Designing a nanobody against methyltransferase-like protein 27

This site asks a binder to cover hydrophobic side chains on helix and strand while accommodating the charged lysines and glutamates beside them. Burying nonpolar surface is favorable, but stripping water from a charge without offering it a partner is costly.

The target is methyltransferase-like protein 27 from Antennarius striatus, possibly one domain of it: MSSVSKIVESAAVYVASLSTSSTPREKTNYYSSSAEIYETVSNVLDYRGPSLAASIISAHFSGDREAAVVLDVACGTGLVAKQLVTQGFKQIVGVDGSNAMLELSRKTGLYKDLKQCLLGEEPLSVHWGLFDVVVIVGGLTIGHVPVNVVRELFDFAKPGGYICMTTRDSCDNAEFKHALENELKQMEEECLWTCVEVTKEREWIKIKPERGYNYMTGIVYLYKKI

The starting binder is a 120-residue nanobody: QVQLQESGGGLVQPGGSLRLSCAASGSIVEDYIIGWYRQDPGKGRELVALIIFEDTAAYAGSVKGRFTISRDNAKNTVYLEMSSLKPEDTAVYYCNAASLSEDEPGRSFWGQGTQVTVSS

Predicted starting complex, target first:
């Protein structure tokens, strides 16, 4: 079954989001033989979200990267993991609601483990302990999950661990982005984490605006659990 | 808002050919990623082919080499040429347009579908 359609931060996630479904569960029937399509769309759209998120994590992570355990949430076809590996991370666990996406991720050989979980519809049920880095690229956006999902992401980070989150900076997502930023600030006021960096990335993914050919802006939020 | 109307489905024998059309109105197809999906009863929709920007096309492995997606901007229409059809290709085929605009990124529009039946 095809799932809800919308442009997201990766070619694989973008294609899955083109479904008519409004929930991650409805995306689970996506066909696993679409790897060539995902790769072609990613290349054509010049999707930079995964590399930019990985670069920001790398700029701030000072520990032993080979020993660090990373949770890649809404991992899709593994675009973030590919970038994190080039930055020296090796112990990566992936979670996605789509079995078809998980099959594509499994074929990469990049993940220590993969788990199917419908983020926002059921609690994350990962039994690997806590993570040095929790990252989500492309999953926190209007129509996908409620904002309070970020508290589940927080729960899976070690004390002193990092939580890296992205959302798109587009007119249709403005209300979600505002609510997300309010929740992140509320958690700071609760002394749960501290903001490390918020970066607006102007070349996130290609779009075709009415006046020609441009990029959509994305936002990367990096937080550190207290 | 783009509106999509599929046509060209029908009954065909194995090994036969069909041409599906996705006629668009209300917006220019060039401003969208246009995809063909198909759906069997009781199953989810699967992506078959898509065309993006000028003429970059991609195909699911199950149809590569047999199906061709193309665009005619003068007619504001996207086509799916299907050849060497198999019974497994039997499905309702849907056209989808996903916005590439900054104002409505990822907003998606569907046609009503057209039935393709491959049987002897």
């Amino acid at each position: 079954m095809s799932s809800v359609s919308k442009i997201v931060e990766s070619a694989a996630v973008y294609v899955a989001s083109l479904s008519t479904s409004s929930t991650p569960r409805e995306k689970t029937n996506y066909y696993s033989s679409s790897a060539e399509i995902y790769e072609t769309v990613s290349n054509v759209l010049d999707y930079r979200g995964p590399s930019l998120a990985a670069s920001i994590i790398s700029a701030h992570f000072s520990g032993d990267r080979e020993a660090a355990v990373v949770l890649d949430v809404a991992c899709g076809t593994g675009l973030v993991a590919k970038q994190l590996v080039t930055q020296g991370f090796k112990q990566i666990v992936g979670v996605d609601g789509s079995n078809a996406m998980l099959e594509l991720s499994r074929k990469t050989g990049l993940y220590k483990d993969l788990k199917q979980c419908l983020l926002g519809e059921e609690p994350l049920s990962v039994h690997w302990g806590l993570f040095d880095v929790v990252v989500i690229v492309g999953g926190l956006t209007i129509g996908h999950v409620p904002v309070n999902v970020v508290r589940e992401l927080f729960d899976f980070a070690k004390p002193g661990g990092y939580i890296c989150m992205t959302t798109r900076d587009s007119c249709d997502n403005a209300e979600f982005k505002h609510a997300l930023e309010n929740e992140l600030k509320q958690m700071e006021e609760e002394c749960l984490w501290t903001c490390v960096e918020v970066t607006k990335e102007r070349e996130w993914i290609k779009i075709k605006p009415e006046r020609g050919y441009n990029y959509m802006t994305g936002i990367v939020y990096l937080y550190k659990k207290i | 808002q783009v509106q999509l109307q599929e046509s060209g489905g029908g009954l065909v024998q194995p090994g036969g050919s069909l041409r599906l059309s996705c006629a668009a109105s209300g917006s220019i197809v060039e401003d969208y990623i246009i995809g063909w999906y198909r759906q069997d009863p009781g199953k989810g929709r699967e992506l078959v082919a898509l065309i993006i920007f000028e003429d970059t096309a991609a195909y699911a492995g199950s149809v590569k080499g047999r199906f061709t997606i193309s665009r005619d901007n003068a007619k504001n229409t996207v086509y799916l040429e299907m050849s060497s059809l198999k019974p497994e290709d039997t499905a309702v085929y849907y056209c989808n347009a996903a916005s590439l605009s900054e104002d409505e990124p990822g907003r998606s529009f569907w046609g009503q579908g057209t039935q393709v039946t491959v049987s002897s």

All structures and effects on binding here are computational judgments from a model of the interface, not measurements. Numbering is sequential along each chain and follows no antibody scheme.

At the start, the binder's CDR2 loop rests against target I37, T40, V41, V44 and L45, while CDR3 meets target I207, K208 and M216, among others. Each design mutates the best binder so far, called the reference.

Design 1. The mutations are I to T at position 33 in CDR1 and G to A at position 106 in CDR3. I33 has no consistent target partner, and G106 grazes target I7. Assessing the pair suggests poorer predicted binding. The model cannot place this binder reliably, so no contacts explain the loss.

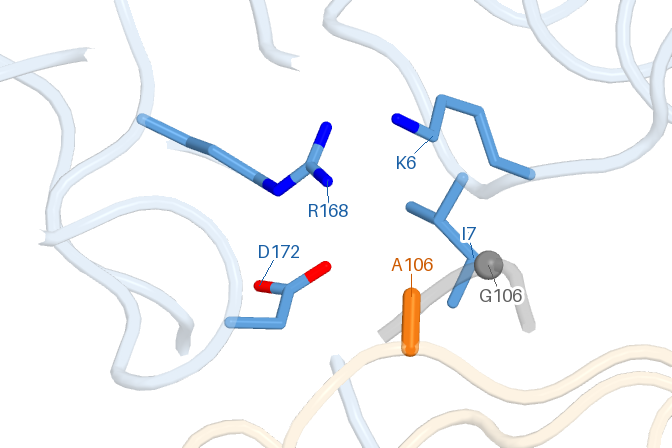
G to A at position 106, overlaid on the earlier pose near target K6, I7 and D172, with the old residue gray, the new orange and target residues blue. These views use one predicted model apiece and draw its polar contacts as dashes; the text goes by what most predictions agree on, which may be fewer bonds.

Design 2. CDR2 takes I to L at position 52, F to T at position 53 and A to P at position 58. I52 and F53 cover target V44 and L45, F53 also reaches target K206 and Y213, and A58 meets target I37 and T40. On this prediction, the mutations would make binding weaker. No dependable pose emerges. Threonine's smaller surface or proline's backbone constraint could be responsible.

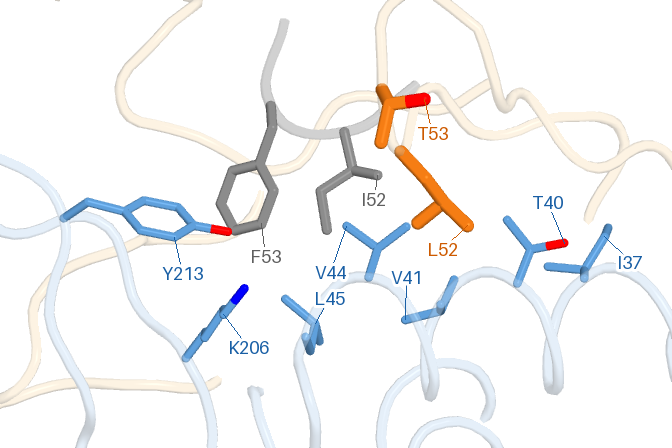
F to T at position 53 and I to L at position 52, overlaid on the earlier pose near target V44, L45 and Y213.

Design 3. A to G at position 58 removes the methyl group facing target I37 and T40. Predicted binding goes down against the reference. The binder's placement is uncertain, but the loss may reflect missing nonpolar contact or a looser backbone.

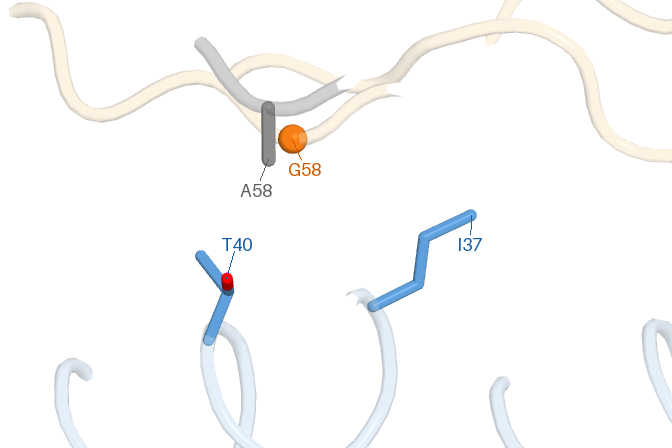
A to G at position 58, beside target I37 and T40.

Design 4. This design combines D to Q at position 31, F to L at position 53 and R to I at position 107. D31 in CDR1 brushes target K208, F53 lies against target V44, L45, K206 and Y213, and R107 in CDR3 has no lasting contact. Carrying these mutations, the binder is improved in predicted binding and becomes the reference. Q31 hydrogen bonds to the backbone of target K208 and lies along K208, P209 and E210. L53 keeps phenylalanine's partners and adds target K208, I107 skims target M1 and S2, and binder L100 gains target L45. Glutamine's longer, neutral side chain plausibly suits a loop bearing a glutamate, though no mutation can be credited alone.

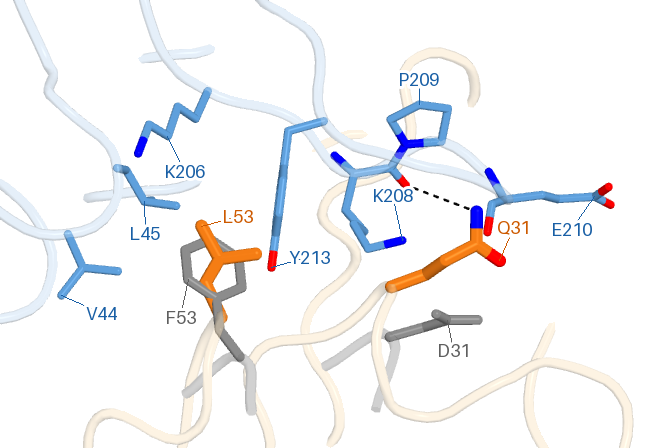
F to L at position 53 and D to Q at position 31, with target V44, L45, K208, P209 and E210.

Design 5. A to V at position 58 comes with L to I at position 100. A58 touches target I37 and T40, while L100 in CDR3 meets target L45 and K208, sharing a backbone hydrogen bond with the latter. The predicted outcome for target engagement is a large loss. V58 keeps both partners, but I100 loses target L45, the pose shifts, and binder Q31 gives up its hydrogen bond. Both new residues branch next to the backbone, which may fit poorly here.

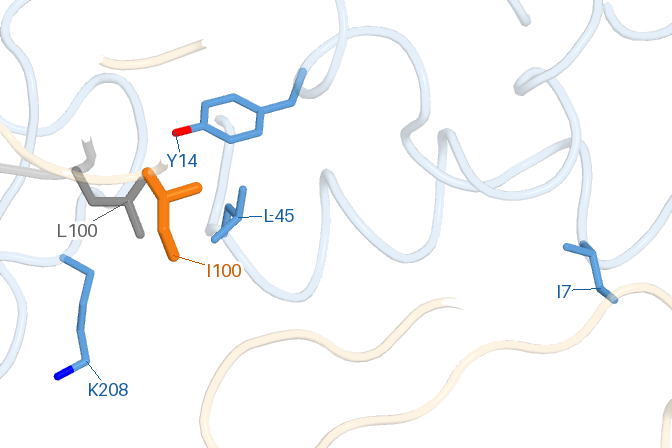
L to I at position 100, near target I7, Y14, L45 and K208.

Design 6. Y to K at position 59 replaces a CDR2 ring that only brushes target I37. Evaluating it suggests much poorer predicted binding. K59 makes glancing contact with target E36 and I37, while binder Q31 loses its hold on target K208 and P209. The local contacts do not explain so large an effect; perhaps the tyrosine supports the nanobody's own structure.

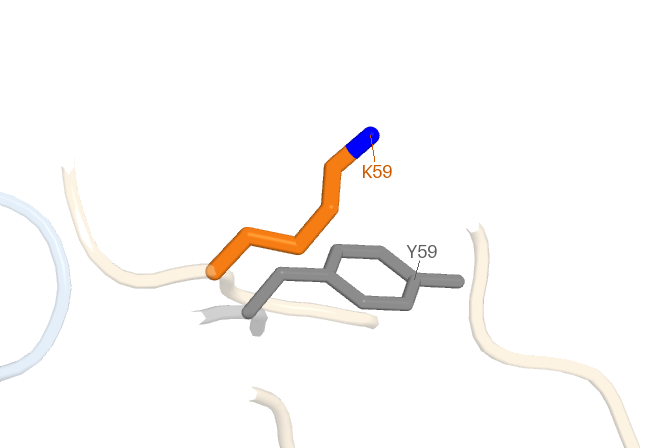
Y to K at position 59, with no target residue near enough to draw.

Design 7. The mutations are L to V at position 53, T to M at position 56 and S to M at position 99. L53 sits among target V44, L45, K206, K208 and Y213, T56 rests on target V44, and S99 grazes target I7. On this prediction, they would make binding far weaker. Without a reliable pose, lost reach at 53 cannot be distinguished from crowding by either methionine.

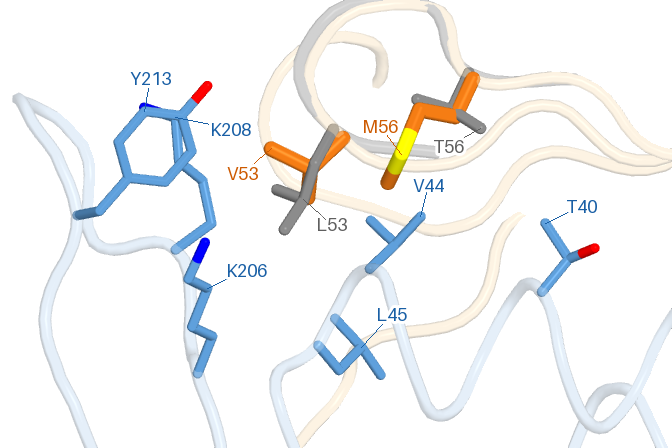
L to V at position 53 and T to M at position 56, overlaid on the earlier pose near target T40, V44 and L45.

Design 8. P to D at position 105 alters a CDR3 residue lying against target D172 and M216. Computed binding falls far below the reference. The model finds no convincing arrangement. Aspartate may be repelled by target D172 and costly to bury beside methionine, and the loop also loses proline's rigidity.

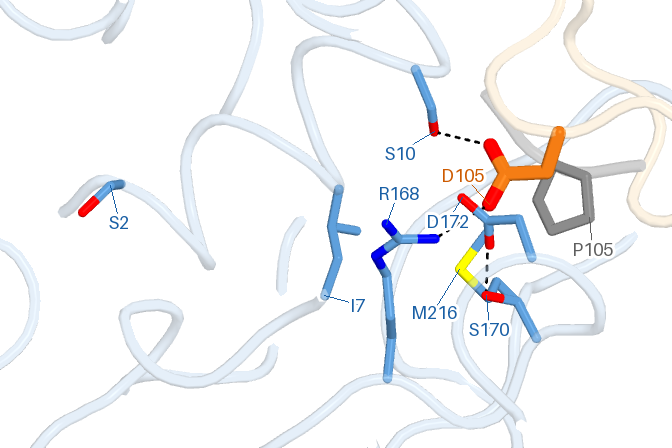
P to D at position 105, near target I7, D172 and M216.

Design 9. L to M at position 53 joins S to G at position 101 and P to A at position 105. L53 spans from target V44 and L45 to K206, K208 and Y213, S101 skims target K208, and P105 meets target D172 and M216. With these mutations, the binder is greatly impaired in predicted binding. In a shifted pose, M53 keeps only target V44, G101 still skims target K208, and A105 moves to target S3. Lost packing in both loops is a likely cause.

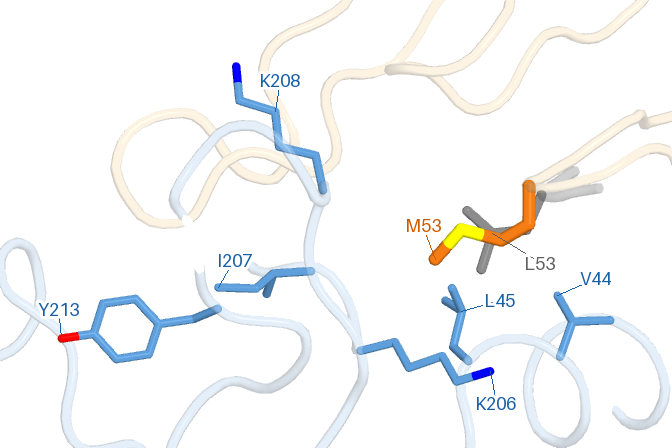
L to M at position 53, with target V44, L45, K206, K208 and Y213.

Design 10. This design carries E to T at position 30, L to E at position 53 and L to G at position 100. E30 lightly touches target K208, and both leucines press against target L45 and K208. The computed result for engagement is a large loss. No trustworthy pose results, but replacing one leucine with a charge and deleting the other's side chain probably dismantles a shared hydrophobic patch.

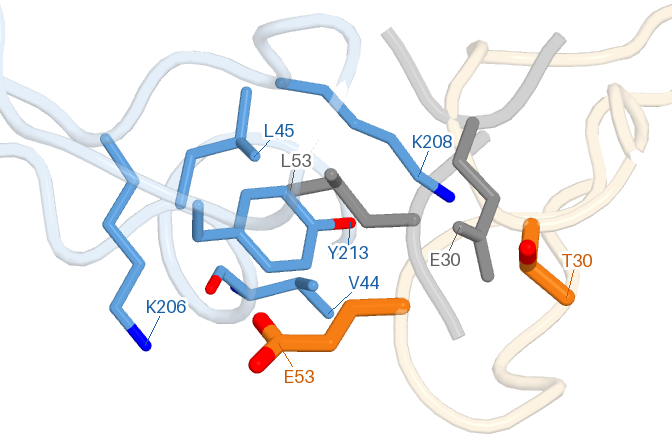
L to E at position 53 and E to T at position 30, near target L45, K206 and K208.

Design 11. The mutations are Q to N at position 31, A to M at position 58 and Y to F at position 59. Q31 bonds to the backbone of target K208, A58 meets target I37 and T40, and Y59 brushes target I37. Assessing the set suggests far poorer predicted binding. The complex is too uncertain to read, though the shorter asparagine may fall short of glutamine's hydrogen bond.

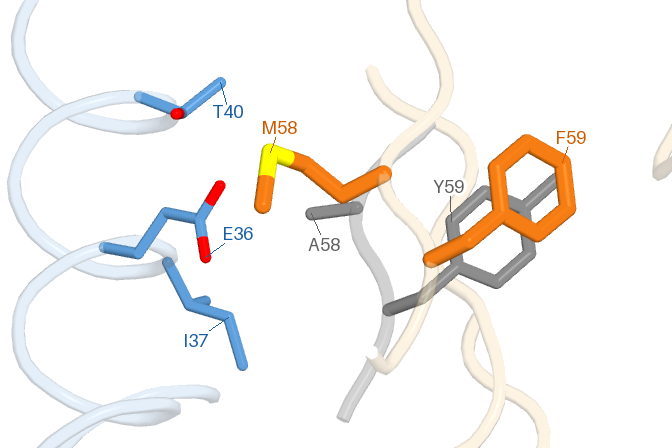
A to M at position 58 and Y to F at position 59, beside target E36, I37 and T40.

Design 12. T to M at position 56 accompanies E to V at position 102 and G to S at position 106. T56 touches target V44, E102 rests on target I207 and hydrogen bonds to target N214, and the G106 backbone bonds to target S10. On this prediction, binding would be much weaker. The binder has no well-defined placement, and disrupted CDR3 hydrogen bonds are only one possible cause.

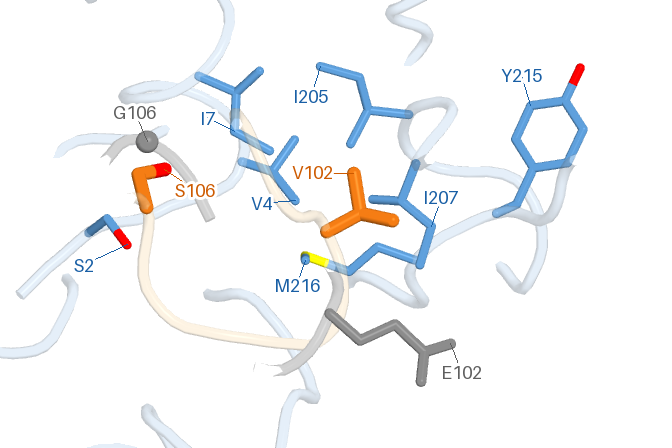
E to V at position 102 and G to S at position 106, overlaid on the earlier pose near target I7, I207 and M216.

Design 13. P to A at position 105, now alone, removes the ring that meets target D172 and M216. Modelled binding is sharply down against the reference. A105 holds no stable contact, the pose moves, and binder Q31 loses target K208 and P209. Since a neutral replacement also suffers, lost packing or loop rigidity probably matters apart from charge. This mutation could account for much of the loss in design 9.

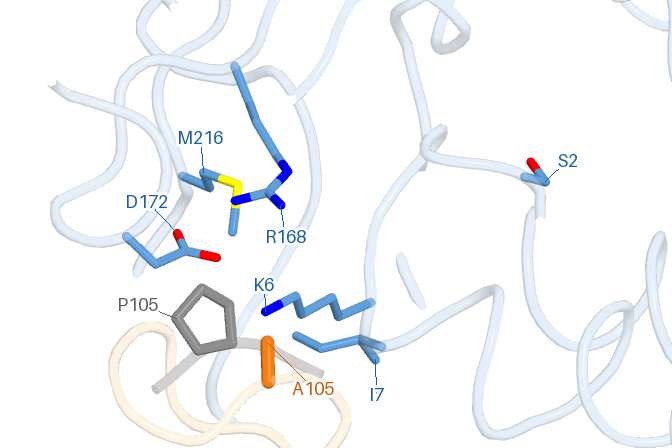
P to A at position 105, near target I7, D172 and M216.

Design 14. A to L at position 58 is paired with I to V at position 107. A58 contacts target I37 and T40, and I107 skims target M1 and S2. Carrying both, the binder is improved in predicted binding and replaces design 4 as the reference. The pose shifts, leaving L58 against target T40 and V107 without a regular partner. Binder L100 gains target I207, while some contacts disappear, including that of binder L53 with target K208. Leucine may cover the helix better, but these mixed changes give no clear explanation.

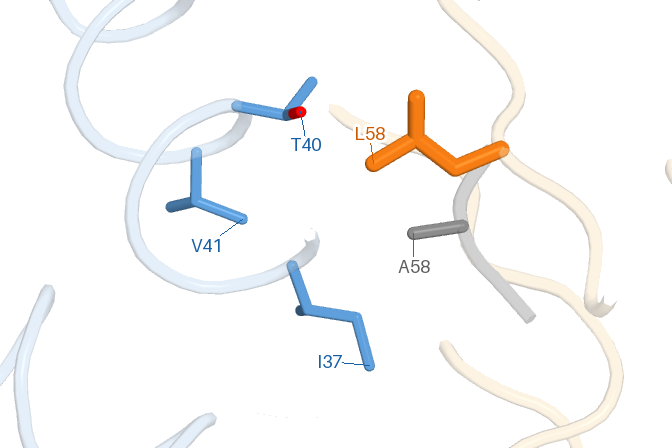
A to L at position 58, beside target I37, T40 and V41.

Design 15. P to Y at position 105 replaces a proline that, in the current reference, rests on target I7. The predicted outcome for engagement is an improvement, and this design becomes the reference. The pose adjusts, with Y105 lying against target I205, K206, I207 and M216 and hydrogen bonding to the K206 backbone. Binder I28 gains target E210 and binder L53 regains target K208, though binder L100 leaves target I207. Tyrosine probably supplies what alanine and aspartate cannot: a broad ring that reaches the hydrophobic strand surface, with a polar tip.

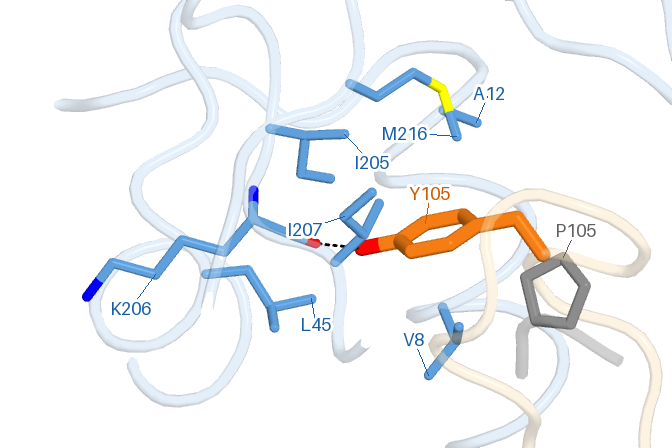
P to Y at position 105, with target I205, K206, I207 and M216.

Design 16. CDR2 takes L to N at position 53 and A to L at position 57. L53 contacts target L45, K206, K208 and Y213, while A57 has no persistent partner. Evaluating the pair suggests poorer predicted binding. L57 forms backbone hydrogen bonds with target K27 and N29, but N53 merely grazes target V44, and binder I28 loses target E210. The new bonds apparently do not repay the lost packing.

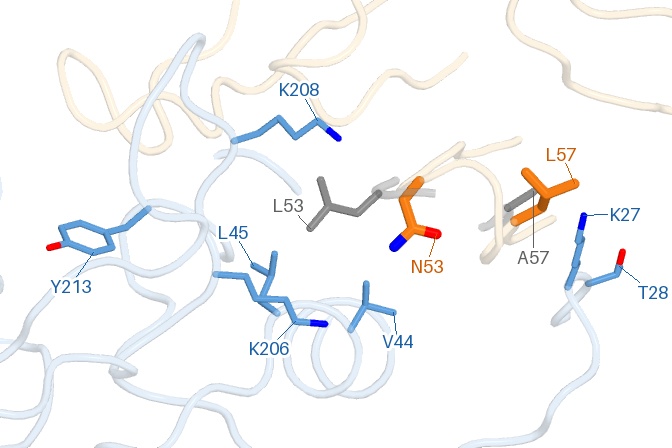
L to N at position 53 and A to L at position 57, near target K27, V44, L45 and Y213.

The best overall is design 15, predicted to bind far better than the start, with a confidently modelled interface. It carries Q31, L53, L58, Y105 and V107.

Its sequence is: QVQLQESGGGLVQPGGSLRLSCAASGSIVEQYIIGWYRQDPGKGRELVALIILEDTALYAGSVKGRFTISRDNAKNTVYLEMSSLKPEDTAVYYCNAASLSEDEYGVSFWGQGTQVTVSS

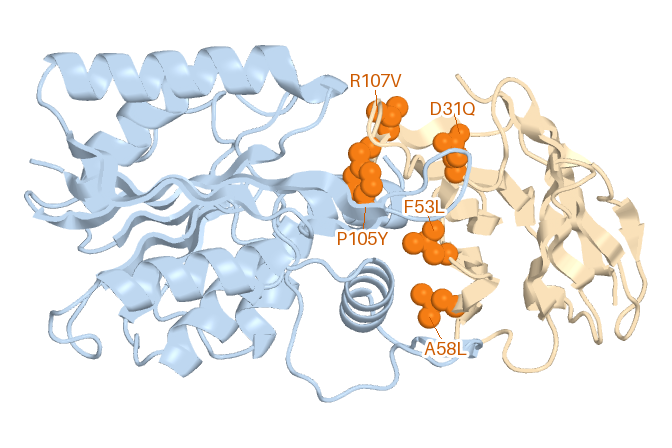
The final complex, with the target pale blue, the binder pale orange and side chains that differ from the start as orange spheres.

For this target, the predictions favor hydrophobic coverage combined with hydrogen bonds to the target backbone. Binder L47, I52, T56 and L58 cover the helical patch of target I37, V41 and V44, and leucines at binder positions 53 and 100 bridge target L45 and K208. A long, neutral amide at position 31 reaches the backbone of target K208, and binder E102 lies against target S170 and I207. Tyrosine at position 105 covers the strand surface and is the only gain traced to a single mutation.

The predictions disfavor glycine at binder position 58, lysine at 59, and alanine or aspartate at 105. Less directly, since those mutations come in groups, they also argue against polar or shorter side chains at 53 and against replacing the leucine at 100.